# Editing a minibinder against the arginine decarboxylase AaxB

The target is the pyruvoyl-dependent arginine decarboxylase AaxB from Actinomycetes.

Target sequence: MDSAPLLDLGDDAASAAPPVGPRITVRTGSGTGRTRLSAFDAALRAAGVADLNLVTLSSVVPPGSTVVESHEPLAHTHGDRLWCVLASAGAEQHGEVVWAGLGWARETRGGAGVFVEHHSGSEEALRTQIALSLEDLCASRGWTAVESHTVVASAECVSDPVCALAVAAYEVQGWGTGG

Starting binder sequence: SGEFSAMSSLERTRAFLQLDEEAEEKLEREGNVKAFYALEKDAFSAYDAGDYDRAYELYLDYLR

Computed backbone of the complex, before any changes:
């Protein structure tokens, strides 16, 4: 009666190697277009993600993740889902400047982390917003030793709408059969 | 007031982030982006310089 089949055990999830988290690439882009939408599309193209459907995550970095600033191409088919964290801002008035950015912090012992996303009218304000938000989120988690990083992008509107953005690209996921 | 200067660093951080969020919500209702970004720049510059009372008063004045 109690000789349960071993098939109820998951695949070899207890392998000797520790789990590896995603390779998260952080990239930036800016662009202009005749409309707000086309400026956003241009900024996504500059970041290398315009042909992906963006699916936003809240902010959490899994332990074991690799997080790098990189322009490496993301292998994908048009319309695949990209799990990501996104910061973006647009401007449509002559002389407006926008800044968008991502910050992230990783606890040095466990490798867990968080992203924050912000936008601002100036680089200095943006970097300070990111730093303060990371301090708050890390304090809530009791993380006392962290390594933090920031990326920023900017755009100035001369006449046509503009967009600046930063994307943390976690995983490209295709559409399955029978969906 | 010196209320904000007497806070711990984390308390100041959280209070300032809250004021910034409230100011952004007011911007969304009233739509004057250029004025808001000018205020934001001054407030964060004061905060970076350690002039916390000025940084907070800029946002408090905006919210009145």
């Amino acid at each position: 009666m109690d000789s349960a089949p071993l098939l109820d055990l998951g695949d070899d999830a207890a392998s000797a190697a520790p789990p590896v988290g995603p390779r998260i690439t952080v990239r930036t882009g800016s662009g202009t277009g005749r409309t707000r939408l086309s400026a956003f599309d241009a900024a996504l193209r500059a970041a290398g993600v315009a042909d992906l459907n963006l699916v936003t995550l809240s902010s959490v970095v899994p332990p074991g993740s690799t997080v790098v600033e990189s322009h490496e191409p993301l292998a994908h088919t048009h319309g695949d889902r990209l799990w990501c964290v996104l910061a973006s801002a647009g401007a449509e008035q002559h002389g407006e400047v926008v800044w968008a950015g991502l910050g992230w912090a990783r606890e040095t012992r466990g490798g867990a982390g968080v992203f924050v996303e912000h936008h601002s009218g100036s680089e200095e304000a943006l970097r300070t917003q990111i730093a303060l938000s990371l301090e708050d989120l890390c304090a809530s988690r009791g993380w006392t030793a962290v390594e933090s990083h920031t990326v920023v992008a900017s755009a100035e509107c001369v006449s046509d709408p503009v967009c600046a953005l930063a994307v943390a690209a976690y995983e490209v996921q295709g559409w399955g059969t029978g969906g | 007031s010196g209320e904000f200067s007497a806070m711990s660093s984390l308390e100041r951080t959280r209070a300032f982030l809250q004021l910034d969020e409230e100011a952004e919500e007011k911007l969304e209702r009233e739509g004057n982006v250029k004025a808001f970004y000018a205020l934001e720049k001054d407030a964060f510059s004061a905060y970076d310089a350690g002039d916390y009372d000025r940084a907070y008063e800029l946002y408090l004045d905006y919210l009145r």

Every structure and binding outcome described here is computed, not measured.

## Design 1: K34Y and F44H

Q: What happens when the binder's second helix takes K34Y and F44H together?

A: The modelled interaction gets much weaker, and the starting sequence remains the working design. Binder Lys34 only grazes target Glu96, whereas binder Phe44 lies against target Ala125, Thr128 and Gln129. The edited binder cannot be placed reliably. Putting a smaller, more polar ring at position 44 is the likelier cause, although neither edit is tested alone.

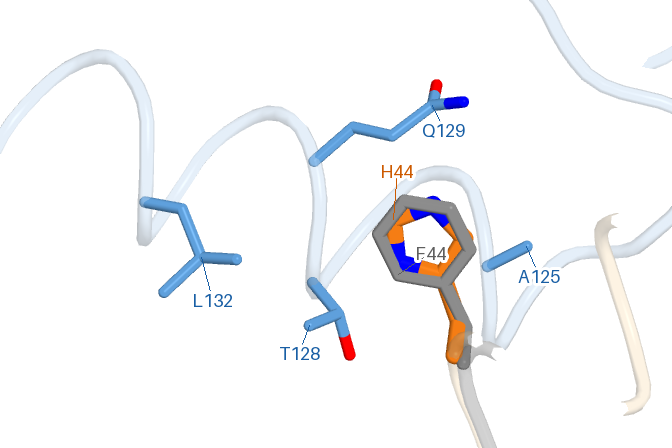
F44H, overlaid on the earlier pose near target Ala125, Thr128, Gln129 and Leu132, with the old side chain gray, the new one orange and target residues blue. The close-ups each come from a single predicted structure, whose polar contacts are dashed; the text goes by what most predictions agree on, which may be fewer bonds.

## Design 2: D48V

Q: How does D48V, which trades a charge for a small hydrophobic group, fare?

A: It is predicted to be helpful and joins the working design. Binder Asp48 touches and hydrogen-bonds to target Thr128. Valine gives up the bond but rests against both Thr128 and target Glu124, and binder Glu24 gains a hydrogen bond to target His119. The benefit may come from broader packing and from removing a negative charge near Glu124.

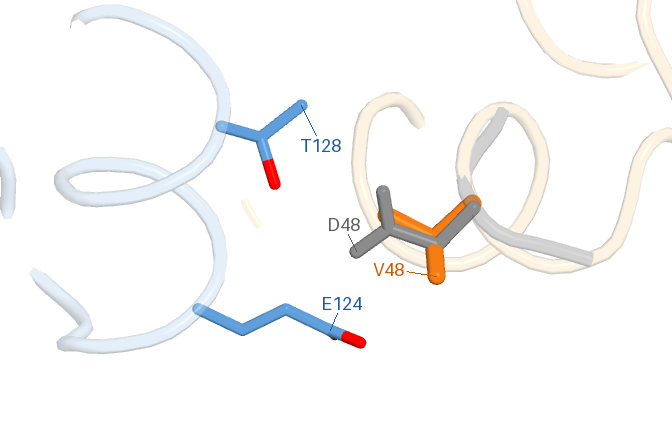
D48V beside target Glu124 and Thr128.

## Design 3: R64Q

Q: What does R64Q do at the binder's C-terminus?

A: It is predicted to be harmless, but brings no gain and is not kept. Neither arginine nor glutamine makes lasting contact with the target, which probably explains the indifference.

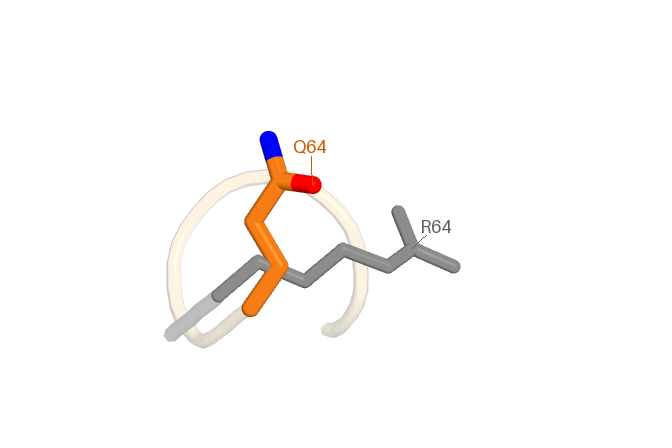
R64Q, with no target residue near enough to draw.

## Design 4: D20H and E40H

Q: Suppose two binder acids become histidines, through D20H and E40H. What follows?

A: The calculation strongly disfavors the pair, and the working design stands. Binder Asp20 hydrogen-bonds to target Gln129, while binder Glu40 bonds to target Ser120 and Gln129 and fits against Ser120 and Ala125. With the histidines, no dependable binding arrangement emerges. Disruption of this polar network is plausible, but this design cannot say which edit is responsible.

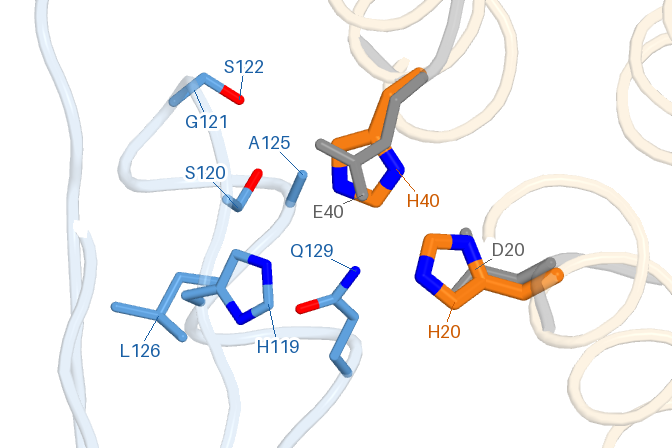
D20H and E40H, overlaid on the earlier pose near target Ser120, Ala125 and Gln129.

## Design 5: L17E

Q: What comes of placing an acid in the binder's first helix with L17E?

A: The edit is predicted to be very harmful and is dropped. Binder Leu17 meets target Leu132 in a hydrophobic contact, and the glutamate version finds no convincing position on the target. A carboxylate is costly to bury against leucine, and nearby target Asp136 may repel it as well.

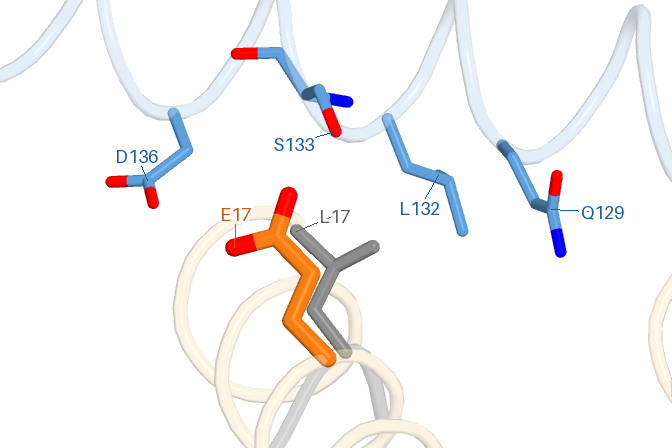
L17E, overlaid on the earlier pose near target Gln129, Leu132, Ser133 and Asp136.

## Design 6: Y37Q and E40Y

Q: Y37Q and E40Y in effect move a tyrosine one turn along the second helix. With what result?

A: The modelled interaction becomes far weaker, so neither edit is kept. Binder Tyr37 covers target Val98, Ser120 and Gly121, next to the hydrogen bonds made by binder Glu40. The new complex is too uncertain to describe. Losing the ring at one position, crowding the other, or both could account for this.

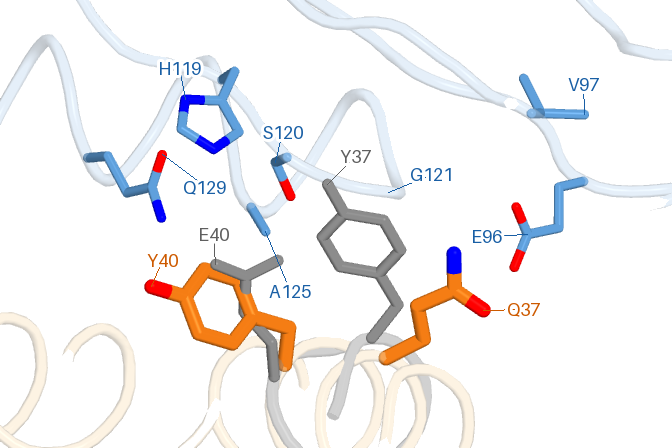
Y37Q and E40Y, overlaid on the earlier pose near target His119, Ser120, Gly121 and Gln129.

## Design 7: R14K and K41G

Q: How does the binder respond to R14K combined with K41G?

A: The combination is heavily disfavored by the calculation and is set aside. Binder Arg14 forms a salt bridge with target Asp136 and a hydrogen bond with target Ser140, and binder Lys41 leans on target Ser122. The edited binder has no trustworthy placement. Lysine keeps arginine's charge but lacks its branched bonding group, and glycine tends to destabilize helices, so either edit could contribute.

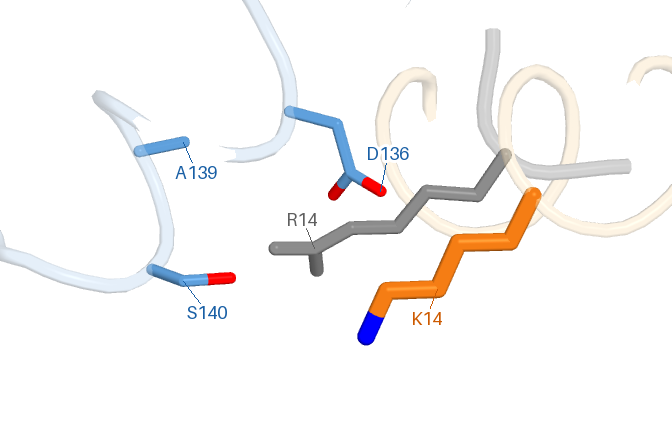
R14K beside target Asp136, Ala139 and Ser140.

## Design 8: L10N and E40Q

Q: What is the effect of introducing two amides, L10N and E40Q?

A: They are predicted to be very harmful together, and the working design is unchanged. Binder Leu10 touches target Ala139, a contact that asparagine does not sustain. Binder Gln40 still hydrogen-bonds to target Ser120, but lacks glutamate's packing and its bond to target Gln129. Binder Thr13 also parts from target Glu135, and binder Val48 from target Glu124, suggesting that both helices sit less snugly.

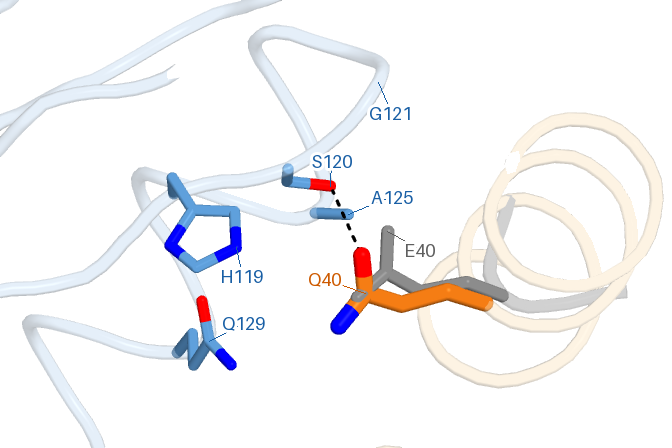
E40Q among target Ser120, Gly121, Ala125 and Gln129.

## Design 9: T13R and L17N

Q: What about T13R and L17N, on successive turns of the first helix?

A: The modelled interaction weakens sharply, and both edits are discarded. Binder Thr13 and Leu17 share target Leu132, and Thr13 also touches and hydrogen-bonds to target Glu135. The prediction does not settle on a bound arrangement for the replacements. As with L17E, a polar residue facing Leu132 may be the trouble, though the bulky arginine could matter too.

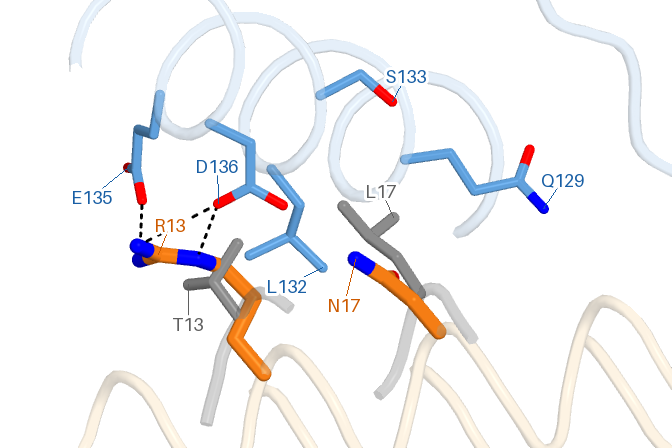
T13R and L17N near target Leu132, Ser133, Glu135 and Asp136.

## Design 10: E40D

Q: E40D keeps the charge and shortens the side chain by one methylene. How does it fare?

A: The calculation strongly disfavors it, so glutamate stays. Binder Asp40 retains the hydrogen bond to target Ser120, but loses the bond to target Gln129 and the packing against Ser120 and Ala125. Elsewhere, binder Phe16 now meets target Leu132, binder Tyr37 replaces Glu24 in bonding to target His119, and binder Val48 leaves target Glu124. Because this edit stands alone, it suggests that position 40 needs glutamate's reach, and that charge is not enough.

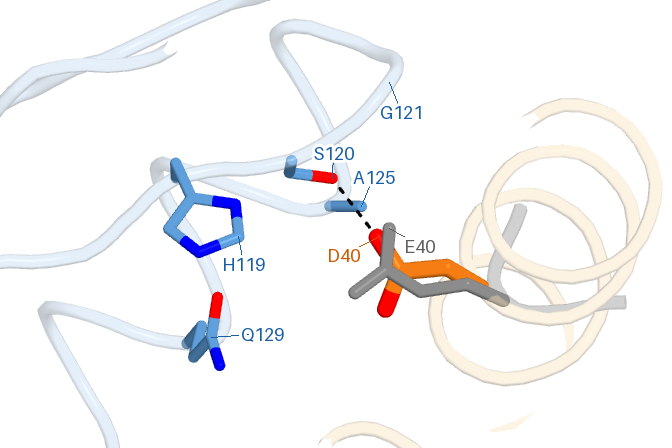
E40D among target His119, Ser120, Ala125 and Gln129.

## Design 11: L10S and Y37R

Q: What do L10S and Y37R, one in each contacting helix, bring about?

A: They are predicted to do considerable harm and are not carried forward. In the working design, binder Leu10 rests on target Ala139, and binder Tyr37 on target Val98, Ser120 and Gly121. Serine is small and polar and arginine is flexible and charged, so both patches may lose their packing. The edited complex is too doubtful to show whether they do.

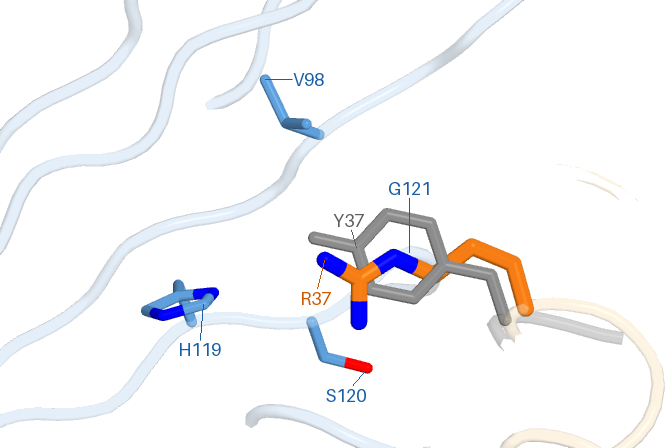
Y37R beside target Val98, His119, Ser120 and Gly121.

## Design 12: Y37E

Q: What happens with Y37E by itself?

A: The modelled interaction gets much weaker, and tyrosine is retained. With glutamate replacing the ring that covers target Val98, Ser120 and Gly121, the binder has no well-defined place on the target. That patch probably suits a broad aromatic face, a reading consistent with the paired edits that put glutamine or arginine here.

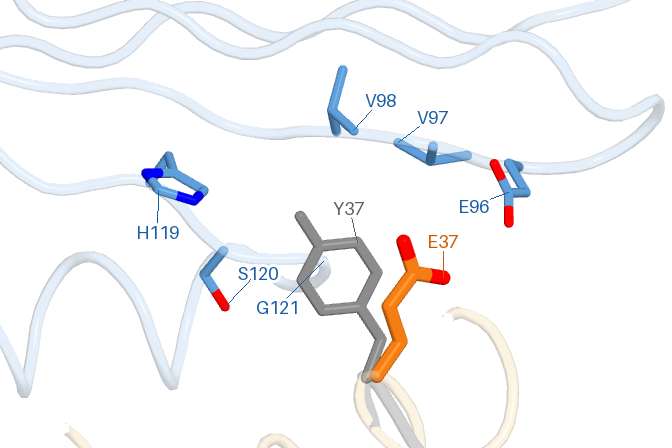
Y37E, overlaid on the earlier pose near target Glu96, Val98, Ser120 and Gly121.

## Design 13: R14Y

Q: How does an aromatic ring serve in the first helix, with R14Y?

A: It is predicted to be very harmful and is left behind. Binder Tyr14 still lies against target Asp136, but arginine's salt bridge to that residue and its hydrogen bond to target Ser140 are gone. Binder Thr13 also loses its packing with target Glu135, and binder Asp20 its bond to target Gln129. Simply touching Asp136 appears to be a poor substitute for pairing with its charge.

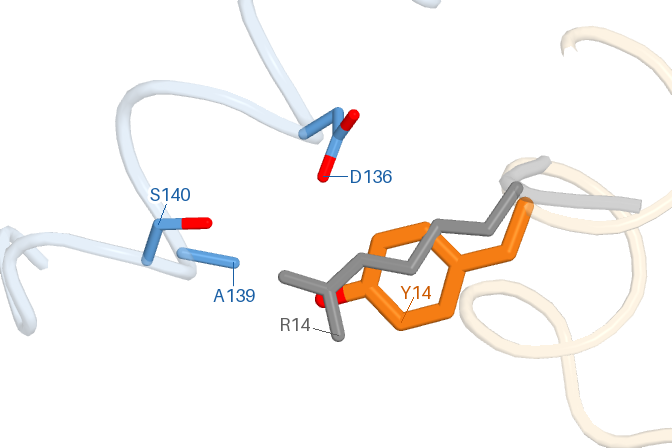
R14Y beside target Asp136, Ala139 and Ser140.

## Design 14: T13Y and E40W

Q: What if two large aromatics arrive together, as T13Y and E40W?

A: The calculation disfavors them by a wide margin, and neither is adopted. They replace binder Thr13, which hydrogen-bonds to target Glu135, and binder Glu40, which bonds to target Ser120 and Gln129. No credible complex results. Tryptophan cannot reproduce glutamate's bonding and either ring may crowd the interface, but their effects cannot be separated.

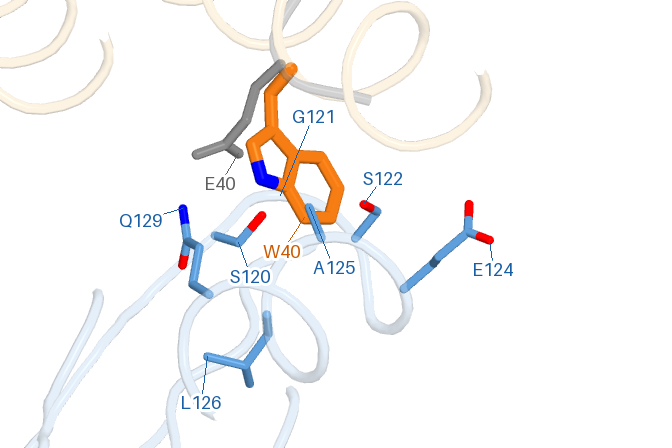
E40W, overlaid on the earlier pose near target Ser120, Gly121, Ala125 and Gln129.

## Design 15: L10F and F44Y

Q: L10F and F44Y each enlarge a packing side chain. What is the outcome?

A: The modelled interaction gets weaker, so the working design stays as it is. Binder Phe10 keeps leucine's contact with target Ala139, and binder Tyr44 keeps phenylalanine's with target Ala125, Thr128 and Gln129. Binder Leu17 gains contact with target Asp136, while the hydrogen bonds from binder Asp20 to target Gln129 and from binder Glu24 to target His119 disappear. The edited residues' own contacts do not explain the decline, though added bulk may shift the fit.

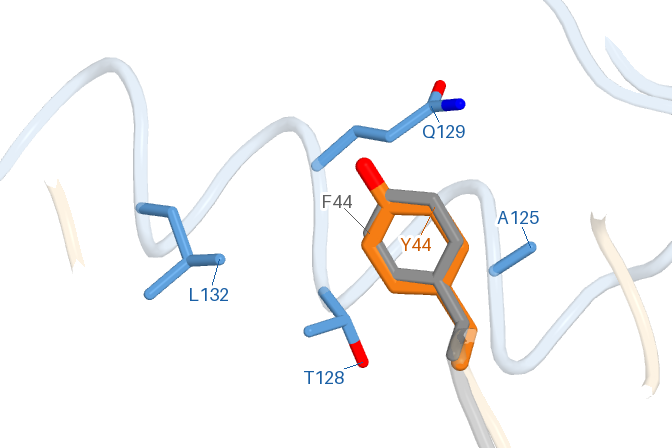
F44Y against target Ala125, Thr128, Gln129 and Leu132.

## Design 16: T13A and D20H

Q: Where do T13A and D20H, both in the first helix, lead?

A: The pair is favored by the calculation, and both edits enter the working design alongside D48V. Binder Ala13 keeps the contact with target Leu132 while giving up threonine's packing and hydrogen bond with target Glu135. Binder His20 bonds to target Gln129 as aspartate does, and also packs against it. Binder Leu17 now reaches target Ser133, and binder Glu24 loses its bond to target His119.

Closer packing may outweigh the lost bonds, though neither edit can take the credit alone. Since D20H is accepted here, E40H becomes the likelier source of trouble in design 4.

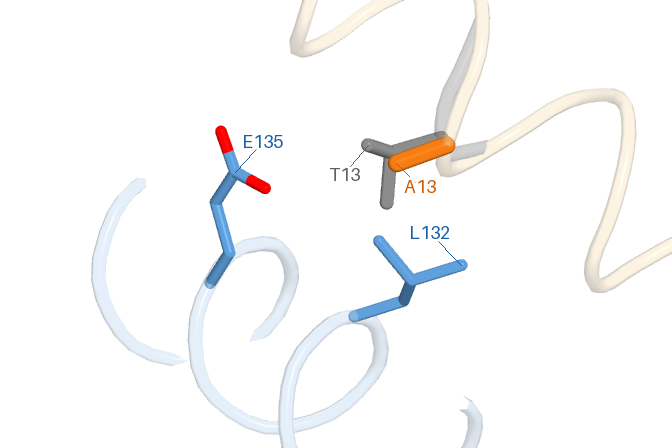
T13A beside target Leu132 and Glu135.

## Design 17: L63M and R64Q

Q: What do L63M and R64Q do at the end of the binder chain?

A: The modelled interaction is about the same, and the edits are not retained. Binder position 63, in the third helix, and position 64, just beyond it, have no persistent contact with the target before or after. They presumably lie too far away to matter.

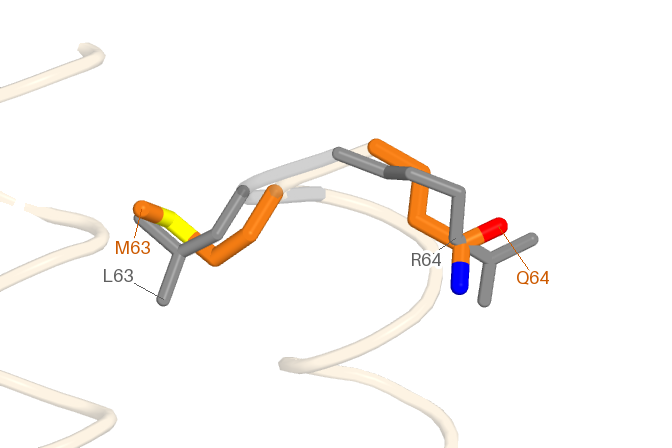
L63M and R64Q, with no target residue near enough to draw.

## Design 18: R14H

Q: How does histidine compare with arginine in R14H?

A: The edit is predicted to be harmful, and arginine stays. Binder Arg14 lies along target Asp136, forms a salt bridge with it, and hydrogen-bonds to its backbone and to target Ser140. Histidine only brushes Asp136. Being shorter and mostly uncharged at neutral pH, it probably lacks both the reach and the charge for this site.

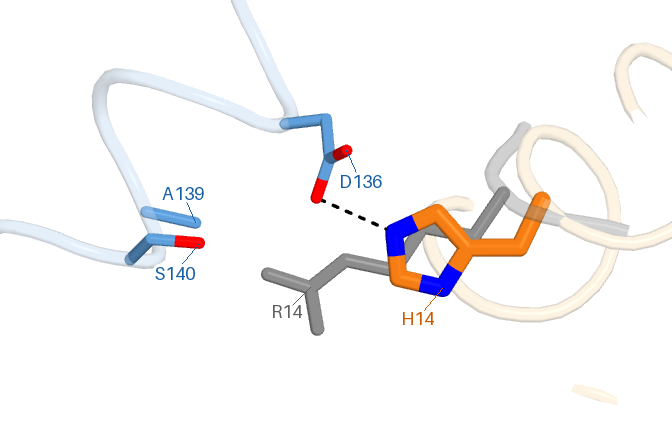
R14H beside target Asp136, Ala139 and Ser140.

## The resulting binder: T13A, D20H and D48V

The best design overall is design 16, which carries T13A, D20H and D48V. Its modelled interaction is much stronger than that of the starting binder, and its interface is predicted with confidence.

Final binder sequence: SGEFSAMSSLERARAFLQLHEEAEEKLEREGNVKAFYALEKDAFSAYVAGDYDRAYELYLDYLR

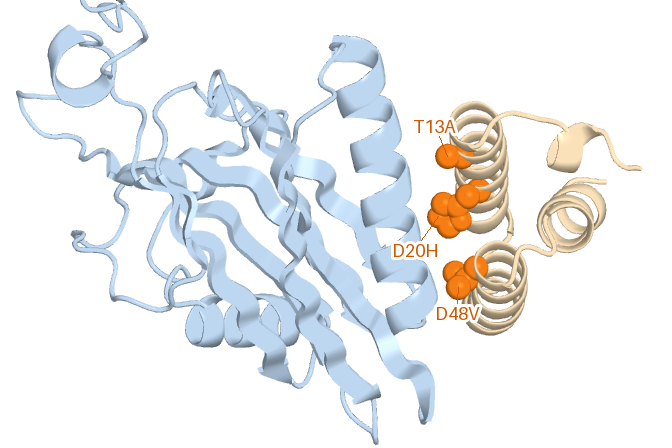
The whole final complex, with the target pale blue, the binder pale orange and the side chains that differ from the start as orange spheres.

## What this target wants from a binder

Along the binder's first helix, the predictions favor arginine at position 14, paired with target Asp136 and Ser140, and hydrophobic leucine at 17, against target Leu132 and Ser133. Single edits support both preferences. A small alanine at 13 beside Leu132 and a histidine at 20 against target Gln129 are favored as a pair. Binder Leu10 meets target Glu135 and Ala139, though its role is never isolated.

Along the second helix, the predictions favor tyrosine at 37 over target Val98, Ser120 and Gly121, and glutamate at 40, which in the final complex bonds to Ser120 and the backbone of Gly121. Valine is preferred to aspartate at 48, facing target Glu124 and Thr128. Binder Phe44 covers target Ala125, Thr128 and Gln129, although the case for keeping it rests on paired edits. Binder Lys41 also touches target Ser122, and binder Ser45 hydrogen-bonds to target Glu124.

The calculations argue against an acid at binder position 17 or 37, tyrosine or histidine in place of Arg14, and even a modest shortening of Glu40. The C-terminal edits make little predicted difference. Some hydrogen bonds appear expendable, since both favored designs give up bonding at an edited position while gaining packing against the target's helix.